Editing a nanobody against a bacterial DUF2283 domain-containing protein

Target sequence: MATVTKPSTKTQQIIARVLDIGRQIAQLGNEDIWLSYDREADVLYVNFGNRQKATDTIALNEIGVLLRYQGKKLVGITVLEVSKRVKGEQG

Starting nanobody, the binder (numbered sequentially, not by an antibody scheme): QVQLVESGGGLVRTGGSLRLSCAASGSTFSPESFKWYRQAPGLQREWIATILVGGIVRYASSVEGRFTGSRENEETVYLYLNNLEPEDTAVYYCEVFYLNIRRSYWGQGTQVTVSS

The two are predicted to dock like this:
């Protein structure tokens, strides 16, 4: 090996966080998952599968979550006030 | 193919009100969200509001209480501008976001001018 590159401590911490996120995402189900974060509005969109059209939305207002359905199939979850949440908080 | 049309801008006096509208067309998918921005000459574009499915709206602190967003249907949103001040003078832009194709589209903007 001609070179060995070790990432910075800051980069190592980011990698650890991404690996943990990835492990938990893989547990959400069998479909491809797309995430989109709107930093200005502090909203996270989670989309299951590809090119599915949500037809119904159920608001879980106590926990700030919108469930997005195509018929009876859950196709997405929208999370409000993402950055203000604490571990273990239920709503 | 996606087209986004803003309208409703104009000249109003301080304390006046306007209703801006934004309509998206040209996609078989429903928009996930609409965002309103504004940009005054020489300044950075400023986020104003994000209008989600179900009519849920998130506001920038600078306009909360004075501006109200609403969603007419899946393709059309409004922004009600109340108690306008000269500092609200800007071009107001709408951005539509289609989550299931992972794309956003922007309108051409509508001018709002608030005179003293």
């Amino acid at each position: 090996m001609a070179t060995v590159t070790k990432p910075s401590t800051k980069t190592q911490q980011i990698i650890a966080r991404v690996l943990d996120i990835g492990r938990q995402i893989a547990q959400l189900g069998n479909e491809d998952i797309w995430l989109s974060y709107d930093r200005e509005a502090d909203v996270l969109y989670v989309n299951f599968g590809n090119r599915q059209k949500a037809t119904d939305t159920i608001a879980l207002n106590e926990i700030g979550v919108l469930l997005r359905y195509q018929g009876k199939k859950l196709v997405g979850i929208t999370v409000l006030e993402v950055s203000k949440r604490v571990k273990g908080e239920q709503g | 193919q996606v087209q986004l049309v803003e309208s409703g801008g104009g000249l109003v006096r301080t304390g006046g009100s306007l209703r801006l509208s934004c309509a998206a067309s040209g996609s078989t998918f429903s928009p996930e969200s609409f965002k309103w921005y504004r940009q005054a000459p020489g300044l950075q574009r400023e986020w104003i509001a994000t209008i989600l499915v179900g009519g849920i709206v998130r506001y920038a602190s600078s306009v909360e209480g004075r501006f109200t967003g609403s969603r007419e249907n899946e393709e059309t949103v409004y922004l009600y501008l109340n108690n306008l001040e000269p500092e609200d003078t800007a071009v107001y832009y709408c951005e539509v976001f289609y989550l299931n194709i992972r794309r956003s589209y922007w309108g051409q903007g509508t001018q709002v001018t608030v005179s003293s």

All structures and binding changes here are computed predictions, not measurements.

1. Q: Binder Val53, in CDR2, rests against target Arg68. Claim: p.Val53Pro and the starting design bind about equally. True or false? A: False; the variant is predicted to bind worse. The model cannot place it reliably, so its contacts are unknown. Proline may constrain the loop unfavorably.

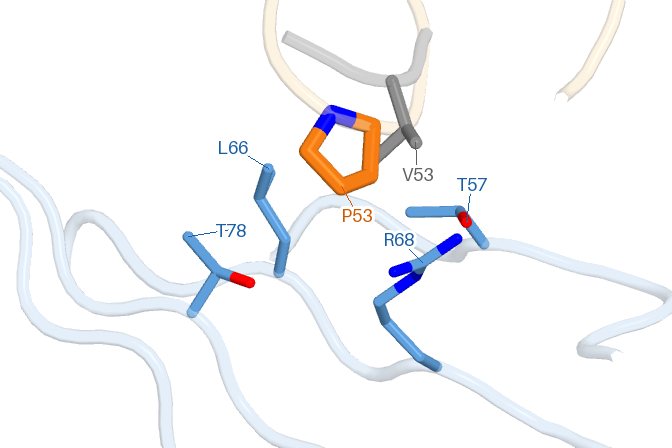
p.Val53Pro near target Thr57, Leu66 and Arg68, with the old side chain gray, the new one orange and target residues blue. Here and below, any dashes link polar atoms that lie close in one sampled model; the description keeps to bonds found in a majority of the models.

2. Q: Binder Leu52, in CDR2, lies against target Val43 and Tyr45. Briefly: p.Leu52Phe and binding? A: It greatly impairs predicted binding. No dependable pose emerges; the rigid ring may be too bulky here.

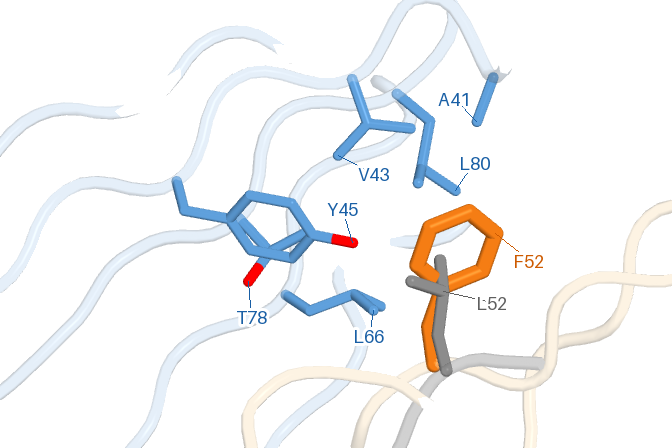
p.Leu52Phe near target Val43, Tyr45, Leu66 and Leu80.

3. Q: In CDR3, binder Leu99 touches target Tyr45 and Asn47, while Asn100 touches target Arg51 and hydrogen-bonds to the Gln52 backbone. True or false: p.Leu99Met + p.Asn100Ala changes binding very little. A: False; predicted binding improves, and this becomes the current lead. Met99 keeps the old contacts and also reaches target Trp34, Leu35 and Ser36. Ala100 stays against target Arg51, now with a hydrogen bond between their backbones. Flexible methionine may cover the strands better, but neither edit is tested alone.

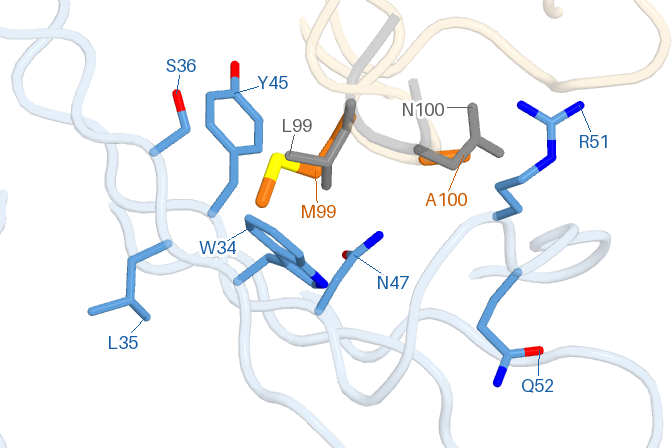
p.Leu99Met + p.Asn100Ala with target Trp34, Leu35, Ser36, Tyr45, Asn47 and Arg51.

4. Q: Binder Phe97, in CDR3, contacts target Tyr45, and Ala100 meets target Arg51. Is p.Phe97Leu + p.Ala100Gly positive, negative or null for affinity? A: Null, the model suggests; the current lead stays. Leu97 still contacts target Tyr45. Gly100 loses the packing against target Arg51 but keeps the backbone bond, which may matter more.

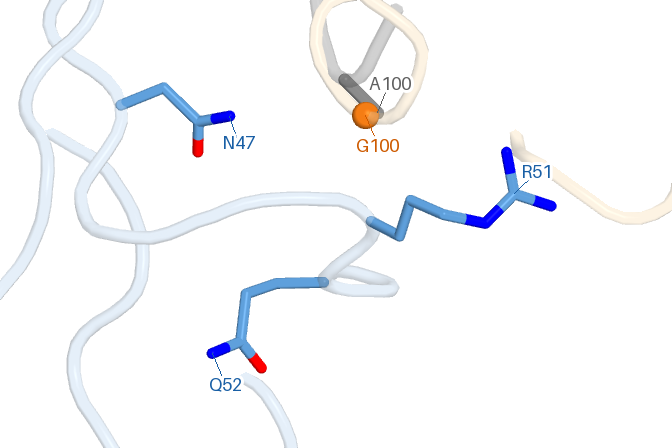
p.Ala100Gly near target Asn47, Arg51 and Gln52.

5. Q: Binder Pro31, in CDR1, grazes target Arg68; Arg58, in CDR2, touches target Ala41 near the like-charged Lys84. Claim: p.Pro31Gly + p.Arg58Asp binds about as well as the current lead. True or false? A: False; modelled binding is worse. Gly31 makes no lasting contact, and Asp58 only brushes target Glu40 and Ala41. A looser loop or an acid near target acids could be responsible.

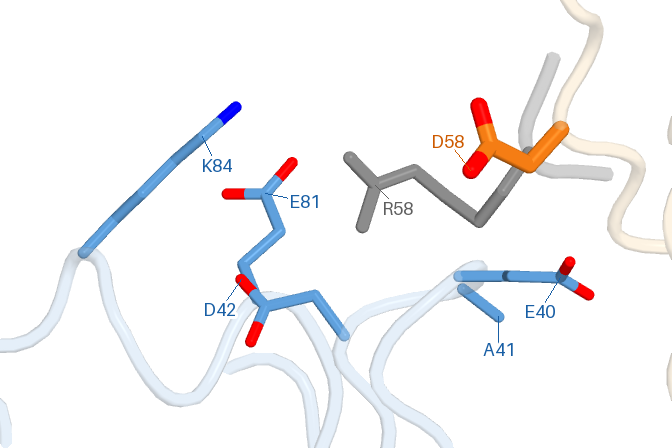
p.Arg58Asp near target Glu40, Ala41, Asp42, Glu81 and Lys84.

6. Q: Binder Phe97 touches target Tyr45, and Met99 spans target Trp34, Leu35, Ser36, Tyr45 and Asn47. Briefly: p.Phe97Asn + p.Met99Arg and binding? A: Predicted binding suffers. Asn97 loses its hold, while Arg99 hydrogen-bonds to target Ser36 and retains only Tyr45 as a packing partner. Together, the polar replacements probably sacrifice useful nonpolar contact.

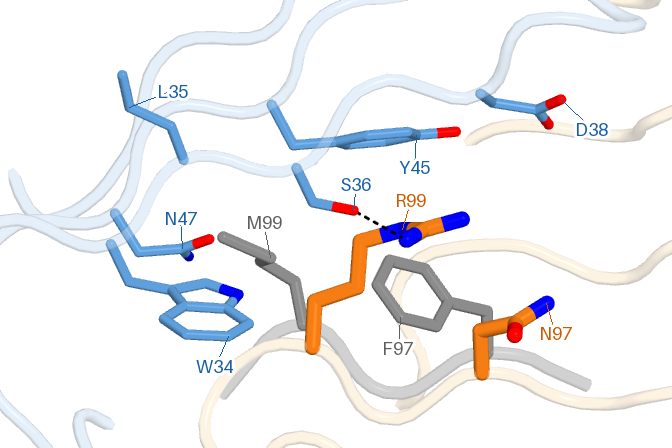
p.Phe97Asn + p.Met99Arg near target Trp34, Ser36, Tyr45 and Asn47.

7. Q: Binder Phe97 sits against target Tyr45. True or false: p.Phe97Leu alone changes binding very little. A: True, as computed, and the current lead stays. Leucine keeps that contact, so an aromatic ring seems unnecessary.

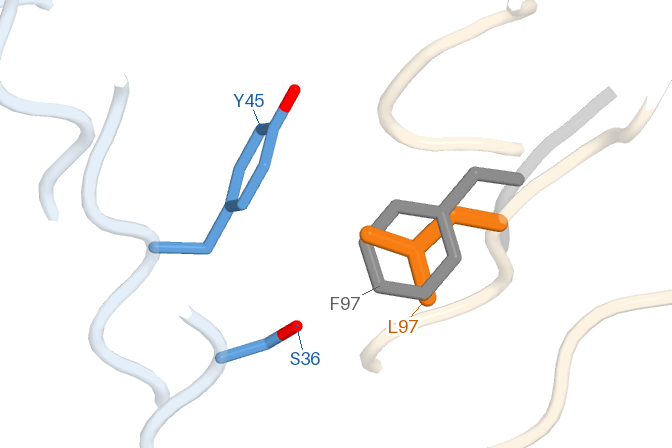
p.Phe97Leu beside target Ser36 and Tyr45.

8. Q: Binder Arg102, in CDR3, lies against target Trp34 and hydrogen-bonds to Asn50. How would you rate p.Arg102Gly for affinity? A: Negative, by prediction. Both contacts vanish, as does binder Ala100's backbone bond to target Arg51. The long side chain probably both covers the tryptophan and steadies the loop.

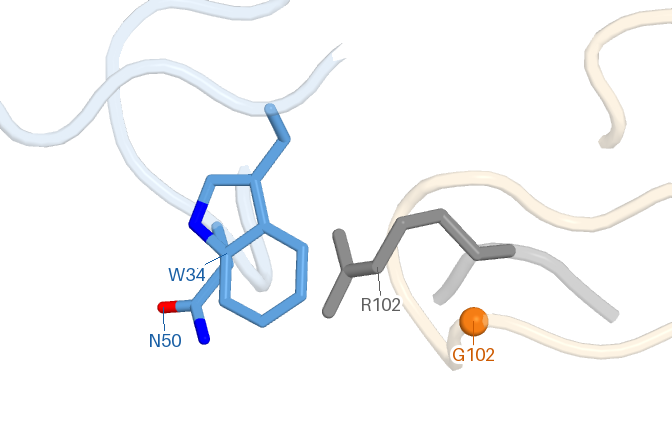
p.Arg102Gly near target Trp34 and Asn50.

9. Q: Binder Arg58 touches target Ala41, close to Lys84. Claim: p.Arg58Gln and the current lead bind about equally. True or false? A: True in the model; the edit is not kept. Glutamine preserves the contact with target Ala41 and removes the like-charge pairing, so a positive charge appears dispensable.

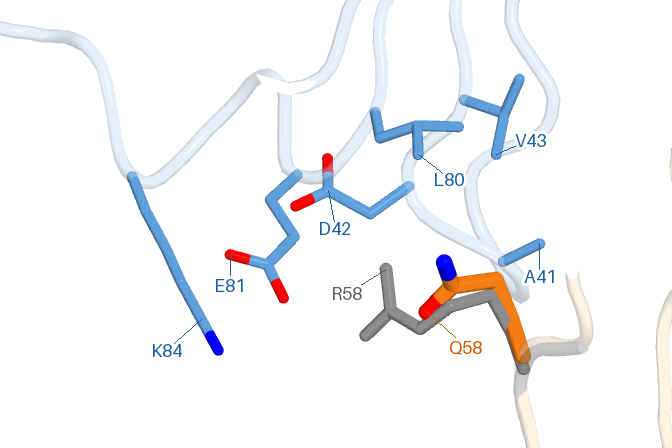
p.Arg58Gln near target Ala41, Glu81 and Lys84.

10. Q: Binder Glu32, in CDR1, touches target Tyr45 and forms a salt bridge with Arg68; Val57, in CDR2, has no regular partner. Briefly: p.Glu32Asn + p.Val57Thr and binding? A: Binding is expected to weaken. Asn32 keeps target Tyr45 but loses the bridge, and Thr57 stays out of contact. Binder Leu52 also leaves target Val43 and Tyr45. Lost charge is a plausible cause, though either edit could contribute.

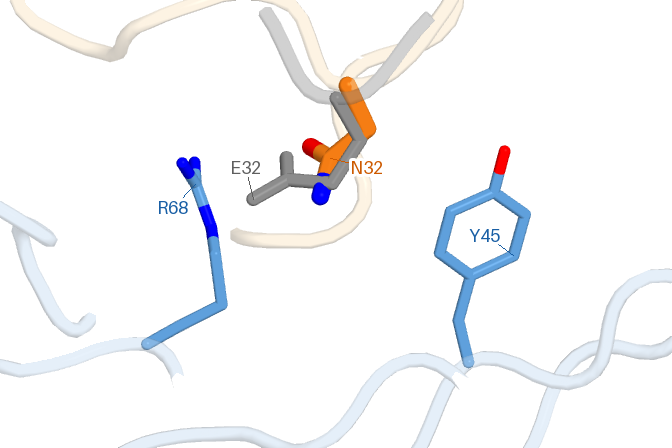
p.Glu32Asn beside target Tyr45 and Arg68.

11. Q: Binder Glu32 meets target Tyr45 and Arg68, and Arg102 meets target Trp34 and Asn50. True or false: p.Glu32Gln + p.Arg102Met changes binding very little. A: False; predicted binding deteriorates. Both new residues keep their aromatic neighbors, but the salt bridge to target Arg68 and the hydrogen bond to Asn50 disappear. Packing alone seems insufficient at one or both positions.

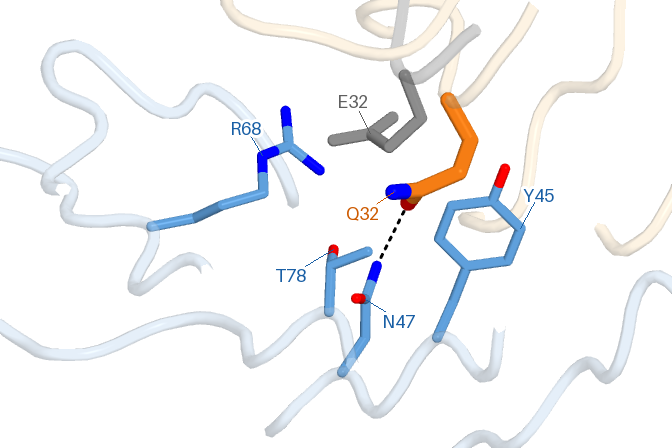
p.Glu32Gln near target Tyr45 and Arg68.

12. Q: Binder Glu32 touches target Tyr45 and pairs with Arg68. Does p.Glu32Asp rate as positive, negative or null for affinity? A: Most likely null, says the model, so the current lead stands. The shorter acid keeps both interactions, suggesting that charge matters more than length.

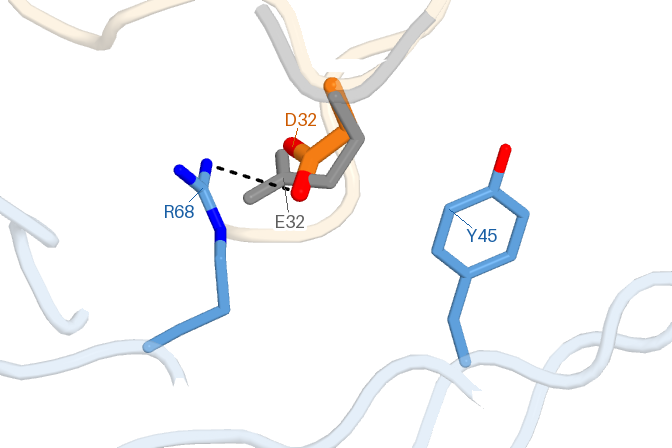
p.Glu32Asp beside target Tyr45 and Arg68.

13. Q: Next to Glu32 and its bridge to target Arg68, binder Ser33 hydrogen-bonds to target Tyr45. Claim: p.Glu32Asp + p.Ser33Ala and the current lead bind about equally. True or false? A: False; the variant is predicted to bind better and becomes the current lead. Asp32 holds the bridge, while Ala33 only skims target Tyr45. Since Asp32 alone was neutral, alanine probably supplies the gain, perhaps in combination with it. The contacts do not explain why.

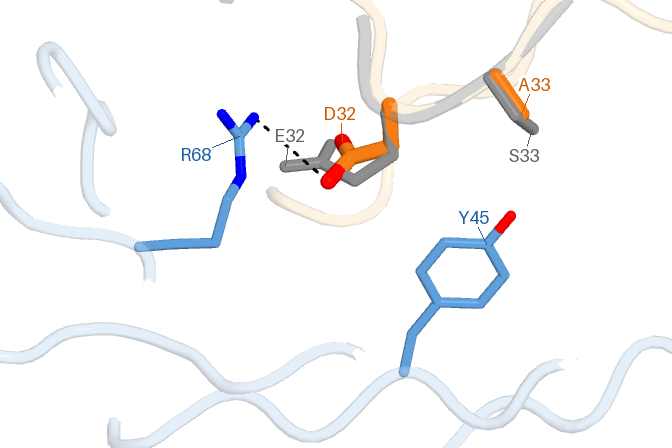
p.Glu32Asp + p.Ser33Ala beside target Tyr45 and Arg68.

14. Q: Binder Gly55, in CDR2, makes no consistent target contact. Briefly: p.Gly55Glu and binding? A: Computed binding improves, making this the current lead. Glu55 has no partner either, but binder Ser30 now touches target Ala54 and hydrogen-bonds to Arg68, while binder Ile56 leaves target Leu66 and Leu80. The benefit may come indirectly from resettled loops.

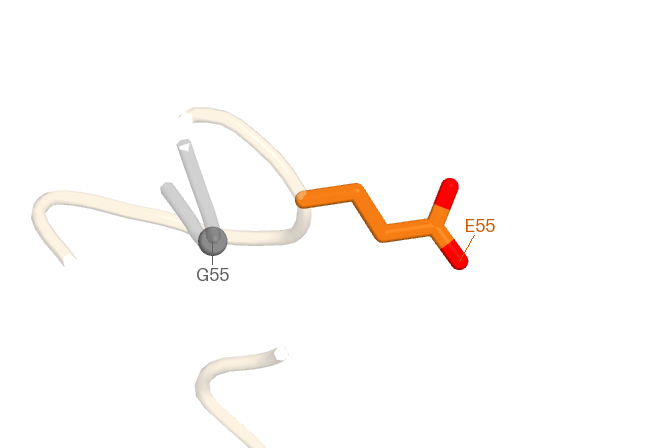
p.Gly55Glu, with no target residue close enough to draw.

15. Q: Binder Val57 has no lasting target contact, and Phe97 touches target Tyr45. True or false: p.Val57Ile + p.Phe97Leu changes binding very little. A: False; predicted binding deteriorates sharply. Ile57 finds no partner and Leu97 keeps target Tyr45, but binder Leu52 trades target Leu66 and Leu80 for Val43. Leu97 was tolerated in an earlier lead, so Ile57 may be displacing CDR2.

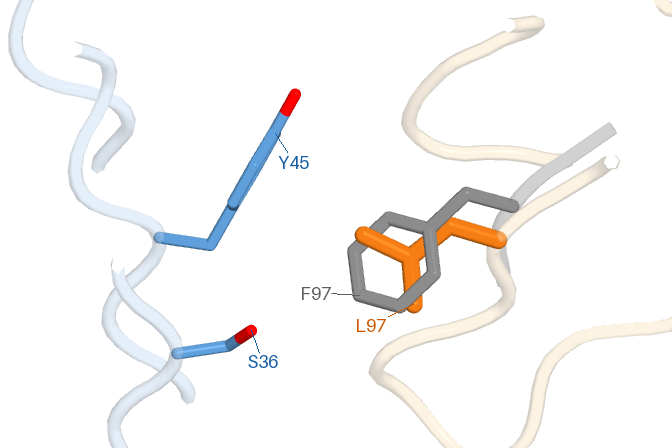
p.Phe97Leu beside target Ser36 and Tyr45.

16. Q: Binder Val53 now rests against target Thr57 and Leu66. What rating does p.Val53Pro earn for affinity? A: Negative, as modelled. Pro53 keeps only target Thr57, binder Leu52 also loses target Leu66, and binder Ser30 loses its backbone bond to target Arg68. Proline again seems to distort the loop.

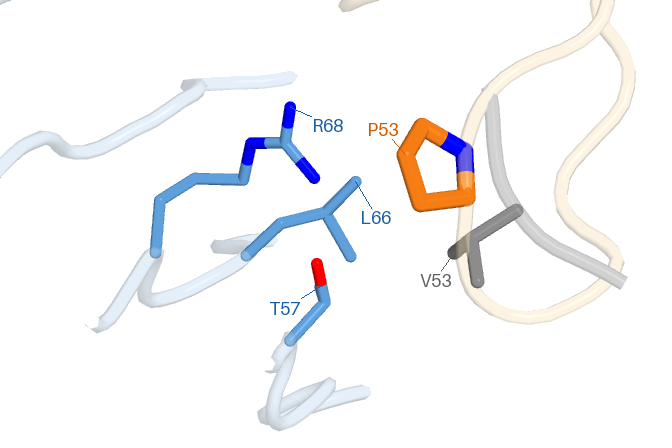
p.Val53Pro near target Thr57, Leu66 and Arg68.

17. Q: Binder Gly54, in CDR2, has no stable target contact. Claim: p.Gly54Leu and the current lead bind about equally. True or false? A: False; the prediction is weaker binding. Leu54 reaches target Thr57 and Ala59, but binder Ser30 loses target Ala54 and Arg68. The added bulk apparently costs more in CDR1 than it earns.

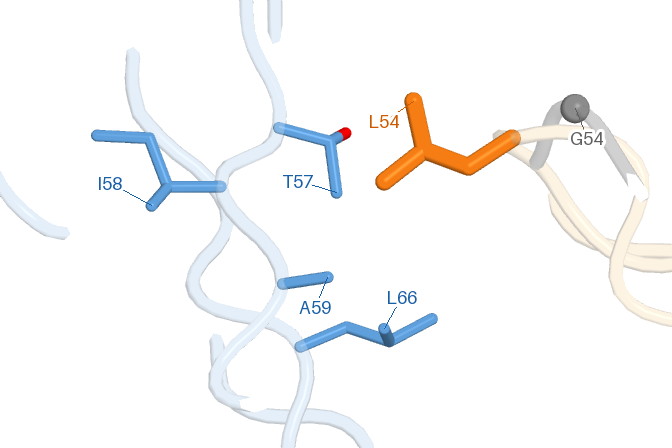
p.Gly54Leu near target Thr57, Ala59 and Leu66.

18. Q: Binder Phe97 still contacts target Tyr45. Briefly: p.Phe97Leu and binding in the current lead? A: No appreciable effect is predicted, and the edit is not kept. Leucine again maintains the contact. This points to Ile57, alone or combined with Leu97, as the cause of the drop in variant 15.

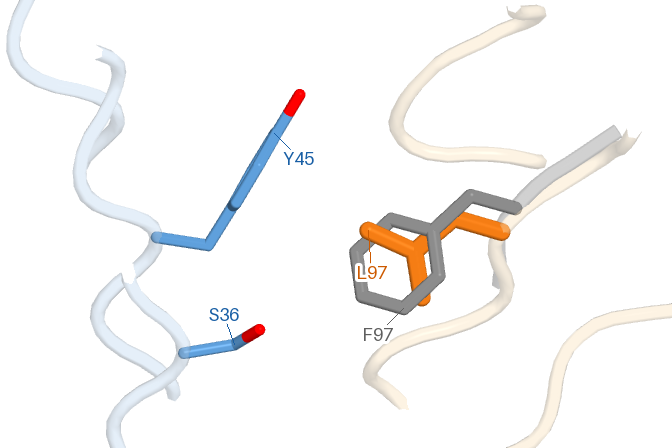
p.Phe97Leu beside target Ser36 and Tyr45.

The best design overall is variant 14, carrying p.Glu32Asp + p.Ser33Ala + p.Gly55Glu + p.Leu99Met + p.Asn100Ala. It is predicted to bind far better than the starting design, with a confidently modelled interface.

Final sequence: QVQLVESGGGLVRTGGSLRLSCAASGSTFSPDAFKWYRQAPGLQREWIATILVGEIVRYASSVEGRFTGSRENEETVYLYLNNLEPEDTAVYYCEVFYMAIRRSYWGQGTQVTVSS

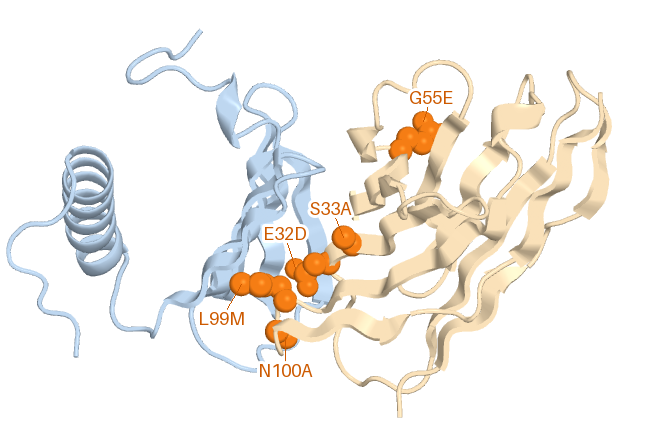
The final complex, with the target pale blue, the binder pale orange and side chains that differ from the start as orange spheres.

The predictions favor nonpolar cover around target Tyr45: leucine at binder position 52, phenylalanine or leucine at 97, and methionine at 99, introduced together with Ala100 and its backbone bond to target Arg51. They favor an acid at binder position 32 for target Arg68, alanine at 33, valine at 53 against target Thr57 and Leu66, and arginine at 102 for target Trp34 and Asn50. Binder position 58 accepts arginine or glutamine, and glutamate at 55 seems to help indirectly. Unchanged throughout, binder Lys35 pairs with target Asp38, and framework Trp47 covers target Glu40 and Ala41.

The predictions argue against Phe52, Pro53, Leu54 and Gly102 in the binder, and probably Ile57. Judging only from paired edits, they also discourage neutralizing position 32, making 97 and 99 polar together, and combining Gly31 with Asp58.